User: What surface does my nanobody cover on its target, an HNH domain-containing protein from Gammaproteobacteria?

Target: MSNKRLKSLRIRAFHAQSGHCFYCGLPMWLASPNELGLRARSARPYQCTAEHLIAQQDGGLDVPENVVAAHTRCNQGRHKKPGQAPSPDAFRALVQRRIKVGKWWS

Starting nanobody: ELQLVESGGGLVQAGGSLTVSCAASGFPFDDYAMGWSRQAPGKERELVAGILGSVIIYYADTVKGRFTISRDNAKNTLYLQMNSLKPEDTAMYYCARSRGPTFDFSDKAYWGQGTQVTVSG

Structure prediction before any mutation:
Amino acid sequence: MSNKRLKSLRIRAFHAQSGHCFYCGLPMWLASPNELGLRARSARPYQCTAEHLIAQQDGGLDVPENVVAAHTRCNQGRHKKPGQAPSPDAFRALVQRRIKVGKWWS
Amino acid sequence: ELQLVESGGGLVQAGGSLTVSCAASGFPFDDYAMGWSRQAPGKERELVAGILGSVIIYYADTVKGRFTISRDNAKNTLYLQMNSLKPEDTAMYYCARSRGPTFDFSDKAYWGQGTQVTVSG
């Protein structure tokens, strides 16, 4: 199985979203932390990742309508509890509330 | 020793502009999210704007389009340019450094003493 398809879907989603995370709406870096003016040692949480709306374990496919771009940190935050991930919409609402009170990734 | 020293506050008429500054020292400034919080009498402290790196910027809905956050990493200085000021913008404005390299401005973040901005009407 080739990772080329998922990498292509990630890049497509990144550009379709104007480089902004599906969950928090803030910018991501795709190729280099320099895109965001970040030092490499602190940049990984803000890297663009592919996010399946329907998880692969639940039958979600590697197709454009099922793949969005999200920060590494936001993606990890949604899947923090194995088997108990909130829906994409529920997680987006949570992240938006946390941003407003200054607790985005706390 | 970590220090955050705000300046540039003052009295300004509604519709006016003001820039507040924060001189930071005692930590690697470039590595941290920086922000401005404000607190009016009888109100909870609110995050007004935050910046991480050069382009990760947050604004509260109440200031979006009127305020601009920026940083000068060579001078270890954070700025908030406030335009079209309203009486409801009256508050003590605090420079904040996040707890770590994330947008975490909770009660565990670091704050300065604040600079007062008063908008008369």

Reply: It covers a largely hydrophobic patch around target L26, L36, L38 and Y46, the charged R39 and R41, and a stretch from I99 to S106. Numbering runs sequentially along each chain and follows no antibody scheme. The structures and binding effects described here, however plausible, are computed and have not been measured.

User: Would T to V at position 102 of the binder tighten or loosen its grip?

Reply: Neither, the predictions suggest. In CDR3, T102 only grazes target Y46 and W105, and valine similarly grazes Y46 and R73. Trading a hydroxyl for a methyl seems to matter little with so little contact. The starting design remains the parent sequence, the one each candidate is built on and compared with.

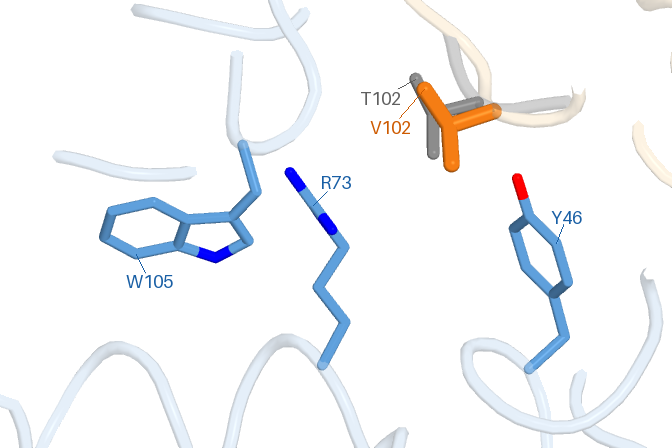
T to V at position 102, with the old side chain gray, the new one orange, and target Y46, R73 and W105 blue. Dashes in these pictures mark polar contacts in a single prediction; only those that persist from model to model count as bonds in the text.

User: Should I prioritize D to E at position 31?

Reply: No particular reason; predicted binding is unchanged. In CDR1, D31 forms a salt bridge with target R41. The longer glutamate keeps it and also packs and pairs with R39, but these added contacts bring no evident benefit.

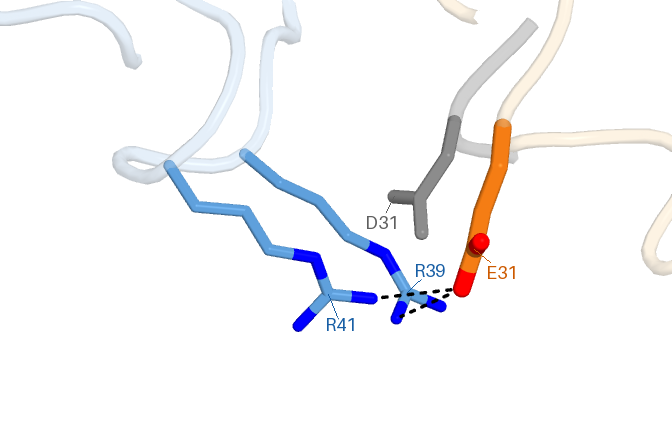
D to E at position 31, with target R39 and R41.

User: Does L to W at position 52 hurt binding?

Reply: Yes, it is predicted to. In CDR2, L52 rests against target L38 and Y46, a good chemical match for leucine. Tryptophan cannot be placed reliably, so its contacts are unknown, though its large ring may not fit.

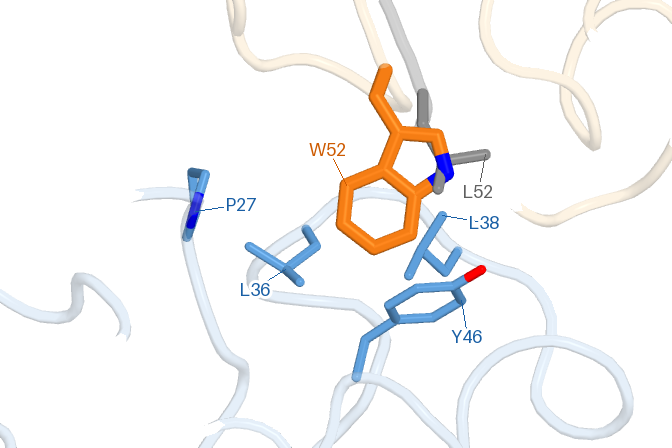
L to W at position 52, with target P27, L36, L38 and Y46.

User: True or false: G to A at position 53 would boost affinity.

Reply: False; modelled affinity stays level. This CDR2 glycine skims target L36, G37 and L38, while alanine's methyl rests on G37. Binder S54 loses its hydrogen bonds to target L36, but gains elsewhere, including a backbone bond from binder L47 to target K100, may compensate.

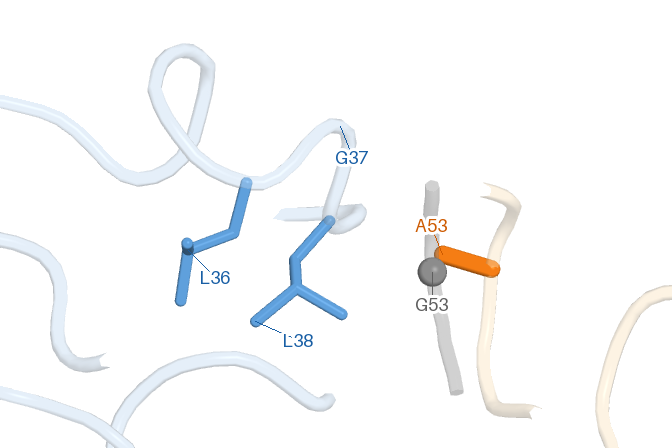
G to A at position 53, with target L36, G37 and L38.

User: Would G to L at position 53 tighten or loosen the grip?

Reply: Loosen it, by prediction. Glycine lies lightly against target L36 to L38, whereas leucine yields no trustworthy arrangement. There may be room for a methyl here but not for a branched chain.

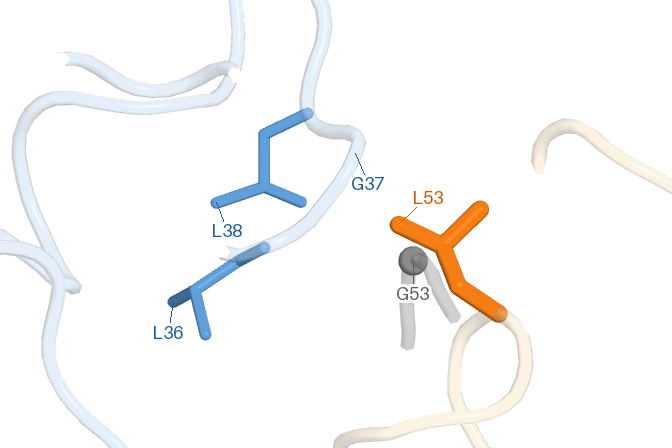
G to L at position 53, with target L36, G37 and L38.

User: Should I prioritize V to Y at position 55?

Reply: Not especially; expected binding is about the same. Both side chains lean on target L36 from CDR2, so the ring finds no new partner. Binder I56 gains contact with target L38, while binder S54 loses a hydrogen bond to the L36 backbone.

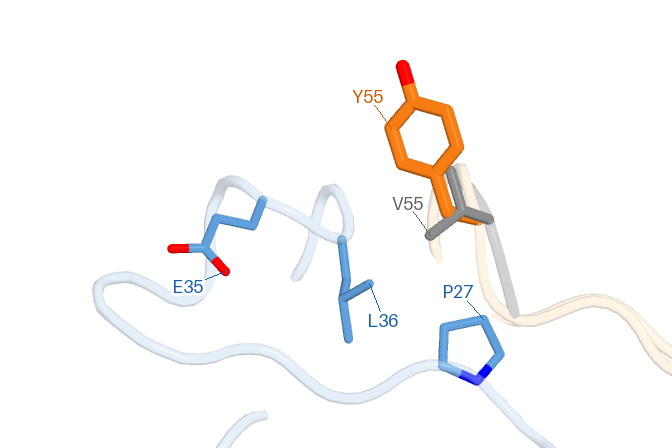
V to Y at position 55, with target P27, E35 and L36.

User: Does D to N at position 104 hurt binding?

Reply: No, computed binding is essentially unchanged. Either CDR3 residue sits against target S106, so the charge seems dispensable. Elsewhere, binder D61 gains a salt bridge to target K100, and binder F103 loses its packing against target W104.

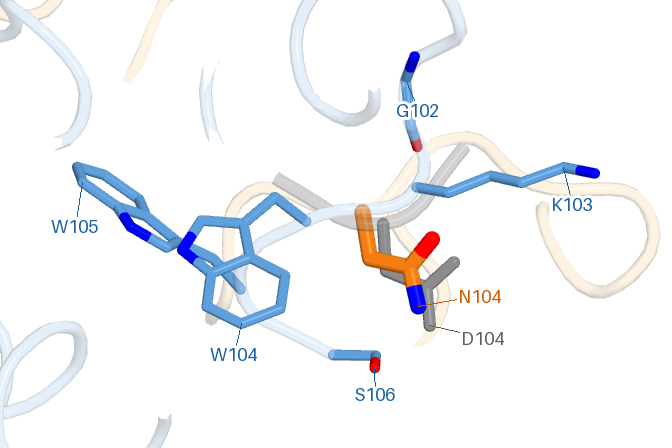
D to N at position 104, with target G102 through S106.

User: True or false: V to R at position 55 would boost affinity.

Reply: True, predicted affinity goes up. Like valine, arginine packs against target L36, as its long hydrocarbon stem allows, but its backbone now also hydrogen-bonds to that of L36. Binder I56 picks up target L38 too. Since that also happens with tyrosine, without benefit, the backbone bond is the likelier explanation. This candidate becomes the parent sequence.

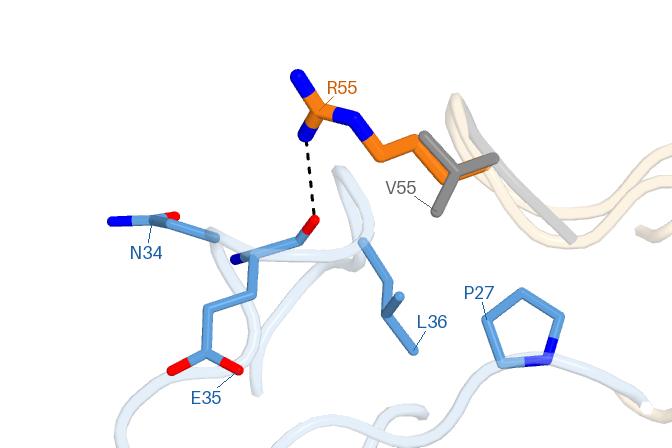
V to R at position 55, with target P27, N34, E35 and L36.

User: Would P to I at position 101 tighten or loosen the grip?

Reply: Neither, in the model. In CDR3, P101 just brushes target S42 and Y46. Isoleucine packs against S42 and P45, and its backbone hydrogen-bonds to Y46. Binder S106, however, loses its packing on target K103, perhaps cancelling the gain.

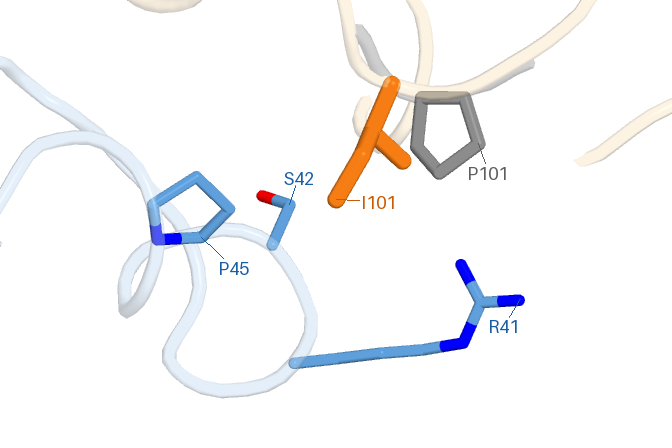
P to I at position 101, with target R41, S42 and P45.

User: Is T to L at position 102 worth prioritizing?

Reply: Not particularly; predicted binding holds steady. Threonine hardly reaches target Y46, while the larger leucine settles against P45 and W105. That looks like a sensible hydrophobic match, so the contacts do not explain the lack of improvement.

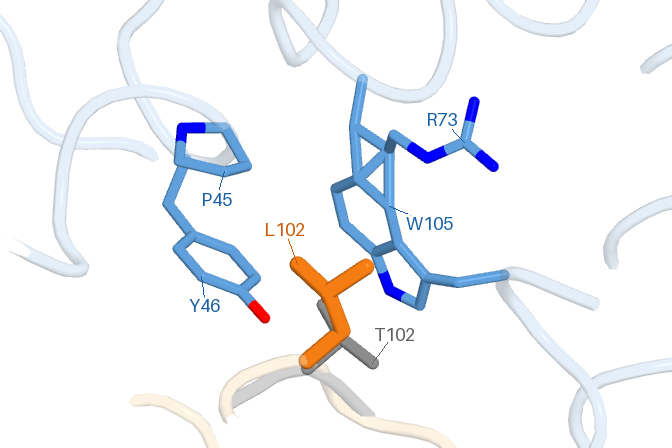
T to L at position 102, with target P45, Y46, R73 and W105.

User: Does R to E at position 55 hurt binding?

Reply: No, modelled binding is much the same. Glutamate keeps both the packing and the backbone bond with target L36, though binder L47 loses contact with target G102. Tolerance of a charge reversal suggests that backbone positioning matters more here than charge. The parent sequence keeps R55.

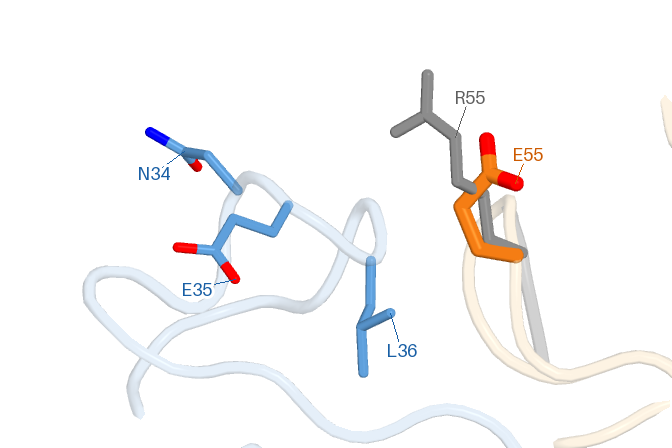
R to E at position 55, with target N34, E35 and L36.

User: True or false: F to M at position 105 would boost affinity.

Reply: False; expected affinity stays level. In CDR3, F105 packs against target G102 and bonds to it backbone to backbone. Methionine keeps the bond, which needs no ring, but both it and binder L47 stop packing there, apparently at little cost.

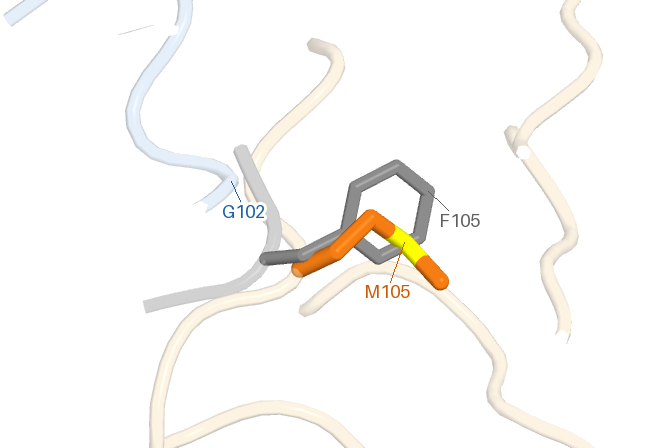
F to M at position 105, with target G102.

User: Would S to G at binder position 106 tighten or loosen the grip?

Reply: Likely neither, as computed. This CDR3 serine has a backbone bond with target G102 and rests on K103, while glycine scarcely meets either. Those contacts alone seem to contribute little.

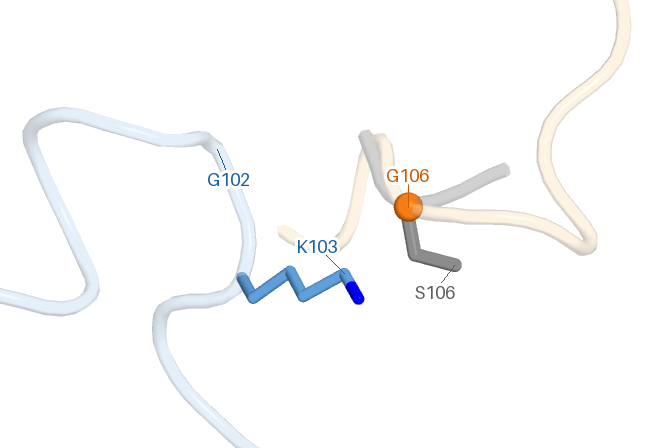
S to G at position 106, with target G102 and K103.

User: Should I prioritize F to M at position 103?

Reply: There is no reason to; predicted binding is unchanged. The CDR3 ring lies against target W104, whereas methionine only skims Y46, G102 and W104. The contacts leave it unclear why that loss is tolerated.

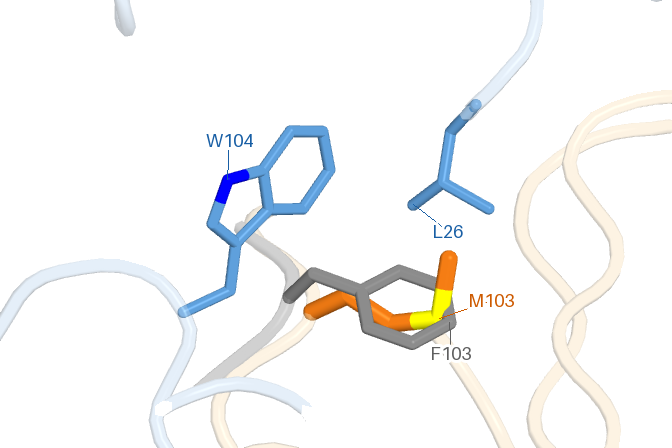
F to M at position 103, with target L26 and W104.

User: Does S to Y at binder position 106 hurt binding?

Reply: No, it is predicted to help. Tyrosine retains serine's contacts with target G102 and K103 and also reaches V101, plausibly covering that hydrophobic side chain with its ring. Binder L47, in the framework, gains a backbone bond with target K100, and binder F103 meets target L26, although binder F105 stops packing on G102. The parent sequence now carries R55 and Y106.

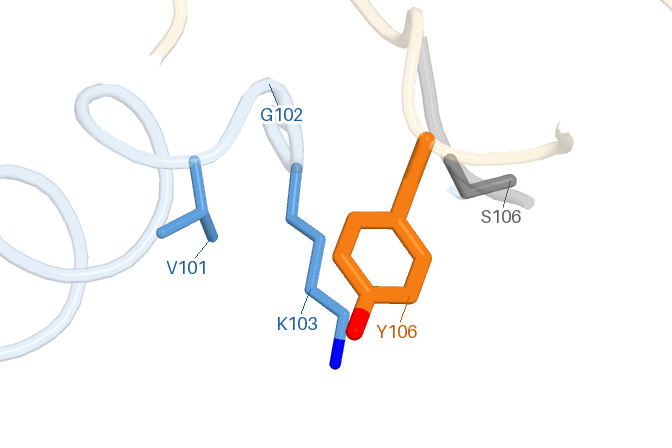
S to Y at position 106, with target V101, G102 and K103.

User: True or false: Y to N at position 106 would boost affinity.

Reply: False; computed affinity goes down. Asparagine holds on to target G102 and K103, much as serine does, but gives up V101. This supports the idea that reaching V101 underlies tyrosine's advantage.

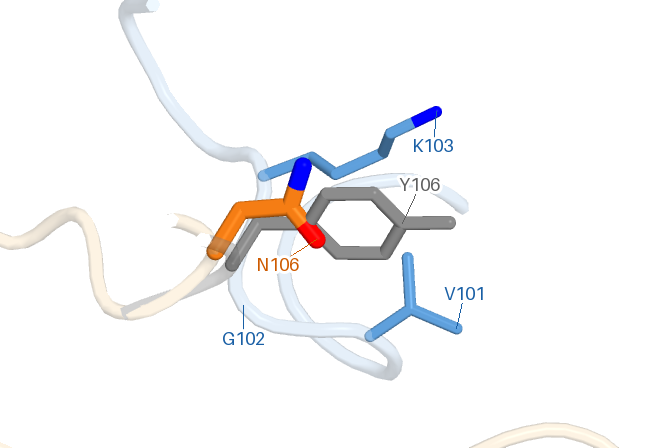
Y to N at position 106, with target V101, G102 and K103.

User: Would F to L at position 103 tighten or loosen the grip?

Reply: Loosen it, according to the prediction. In this parent sequence, F103 packs against target L26 and W104, and its backbone bonds to Y46. Leucine makes only glancing contact, and packing also disappears between binder Y106 and target V101, and binder D31 and target R39. Methionine is tolerated in the earlier parent sequence, so the ring may matter more alongside Y106, or flexible methionine may simply fit better than leucine.

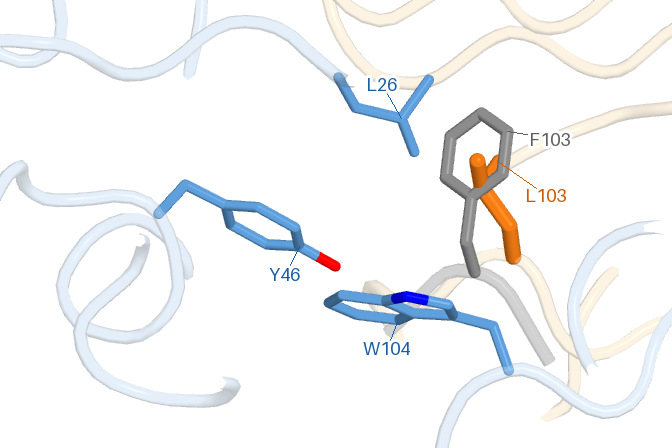
F to L at position 103, with target L26, Y46 and W104.

User: Does S to G at position 54 deserve priority?

Reply: No special priority; modelled binding is unchanged. In CDR2, S54 hydrogen-bonds to the backbone of target L36 and G37, which glycine merely brushes. Binder T102 gains packing on target P45, and binder D31 loses it on target R39. The serine's bonds appear expendable.

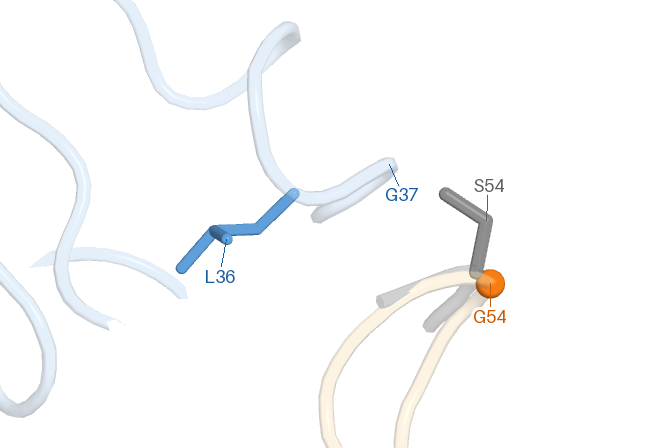
S to G at position 54, with target L36 and G37.

User: Does G to Y at position 53 hurt binding?

Reply: Yes, predicted binding suffers. Where glycine skims target L36 to L38, tyrosine packs on L38 and hydrogen-bonds to S42, but binder S54 loses its bonds to L36 and G37. Other candidates shed S54's bonds harmlessly, so the likelier cause is bulk displacing the loop. That would also fit alanine being tolerated here and leucine faring worse.

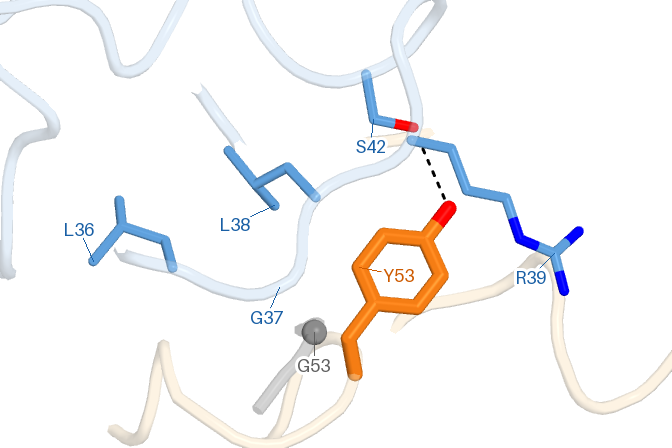
G to Y at position 53, with target L36 through R39 and S42.

User: Which design comes out best overall?

Reply: The one with two substitutions, V to R at position 55 and S to Y at position 106. It is predicted to bind far better than the starting nanobody, with moderate confidence in the modelled interface.

Final nanobody: ELQLVESGGGLVQAGGSLTVSCAASGFPFDDYAMGWSRQAPGKERELVAGILGSRIIYYADTVKGRFTISRDNAKNTLYLQMNSLKPEDTAMYYCARSRGPTFDFYDKAYWGQGTQVTVSG

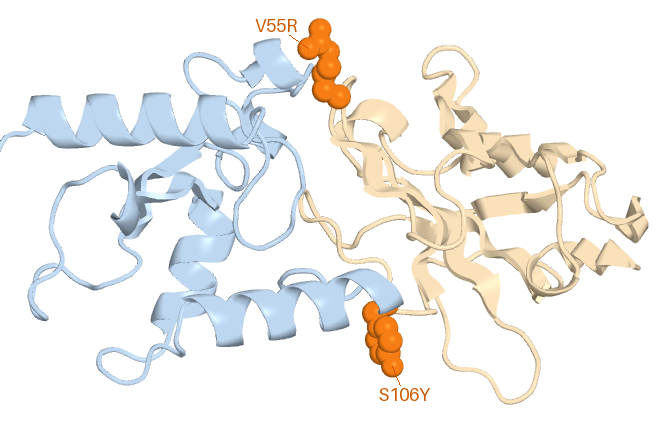
The whole final complex, with the target pale blue, the binder pale orange, and the changed side chains R55 and Y106 as orange spheres.

User: What does this target want from a binder?

Reply: The predictions favor hydrophobic packing combined with backbone hydrogen bonds. In CDR2, binder L52 and I56 cover target L38 and Y46, while binder Y58 meets target L26 and I99. Position 55 does best with a long, flexible residue of either charge whose backbone pairs with target L36. In CDR3, the favored residues are tyrosine at 106, reaching target V101, and alongside it phenylalanine at 103, against target L26 and W104. Binder L47, F105 and Y106 bond to the target backbone at K100 or G102, and either acidic residue at binder position 31 suits the nearby target arginines.

The predictions argue against tryptophan at binder position 52, bulky residues at 53, asparagine at 106 and, with Y106 present, leucine at 103. Position 53 is best kept as glycine or alanine, and extra hydrophobic contact at 101 or 102 brings no expected gain in binding.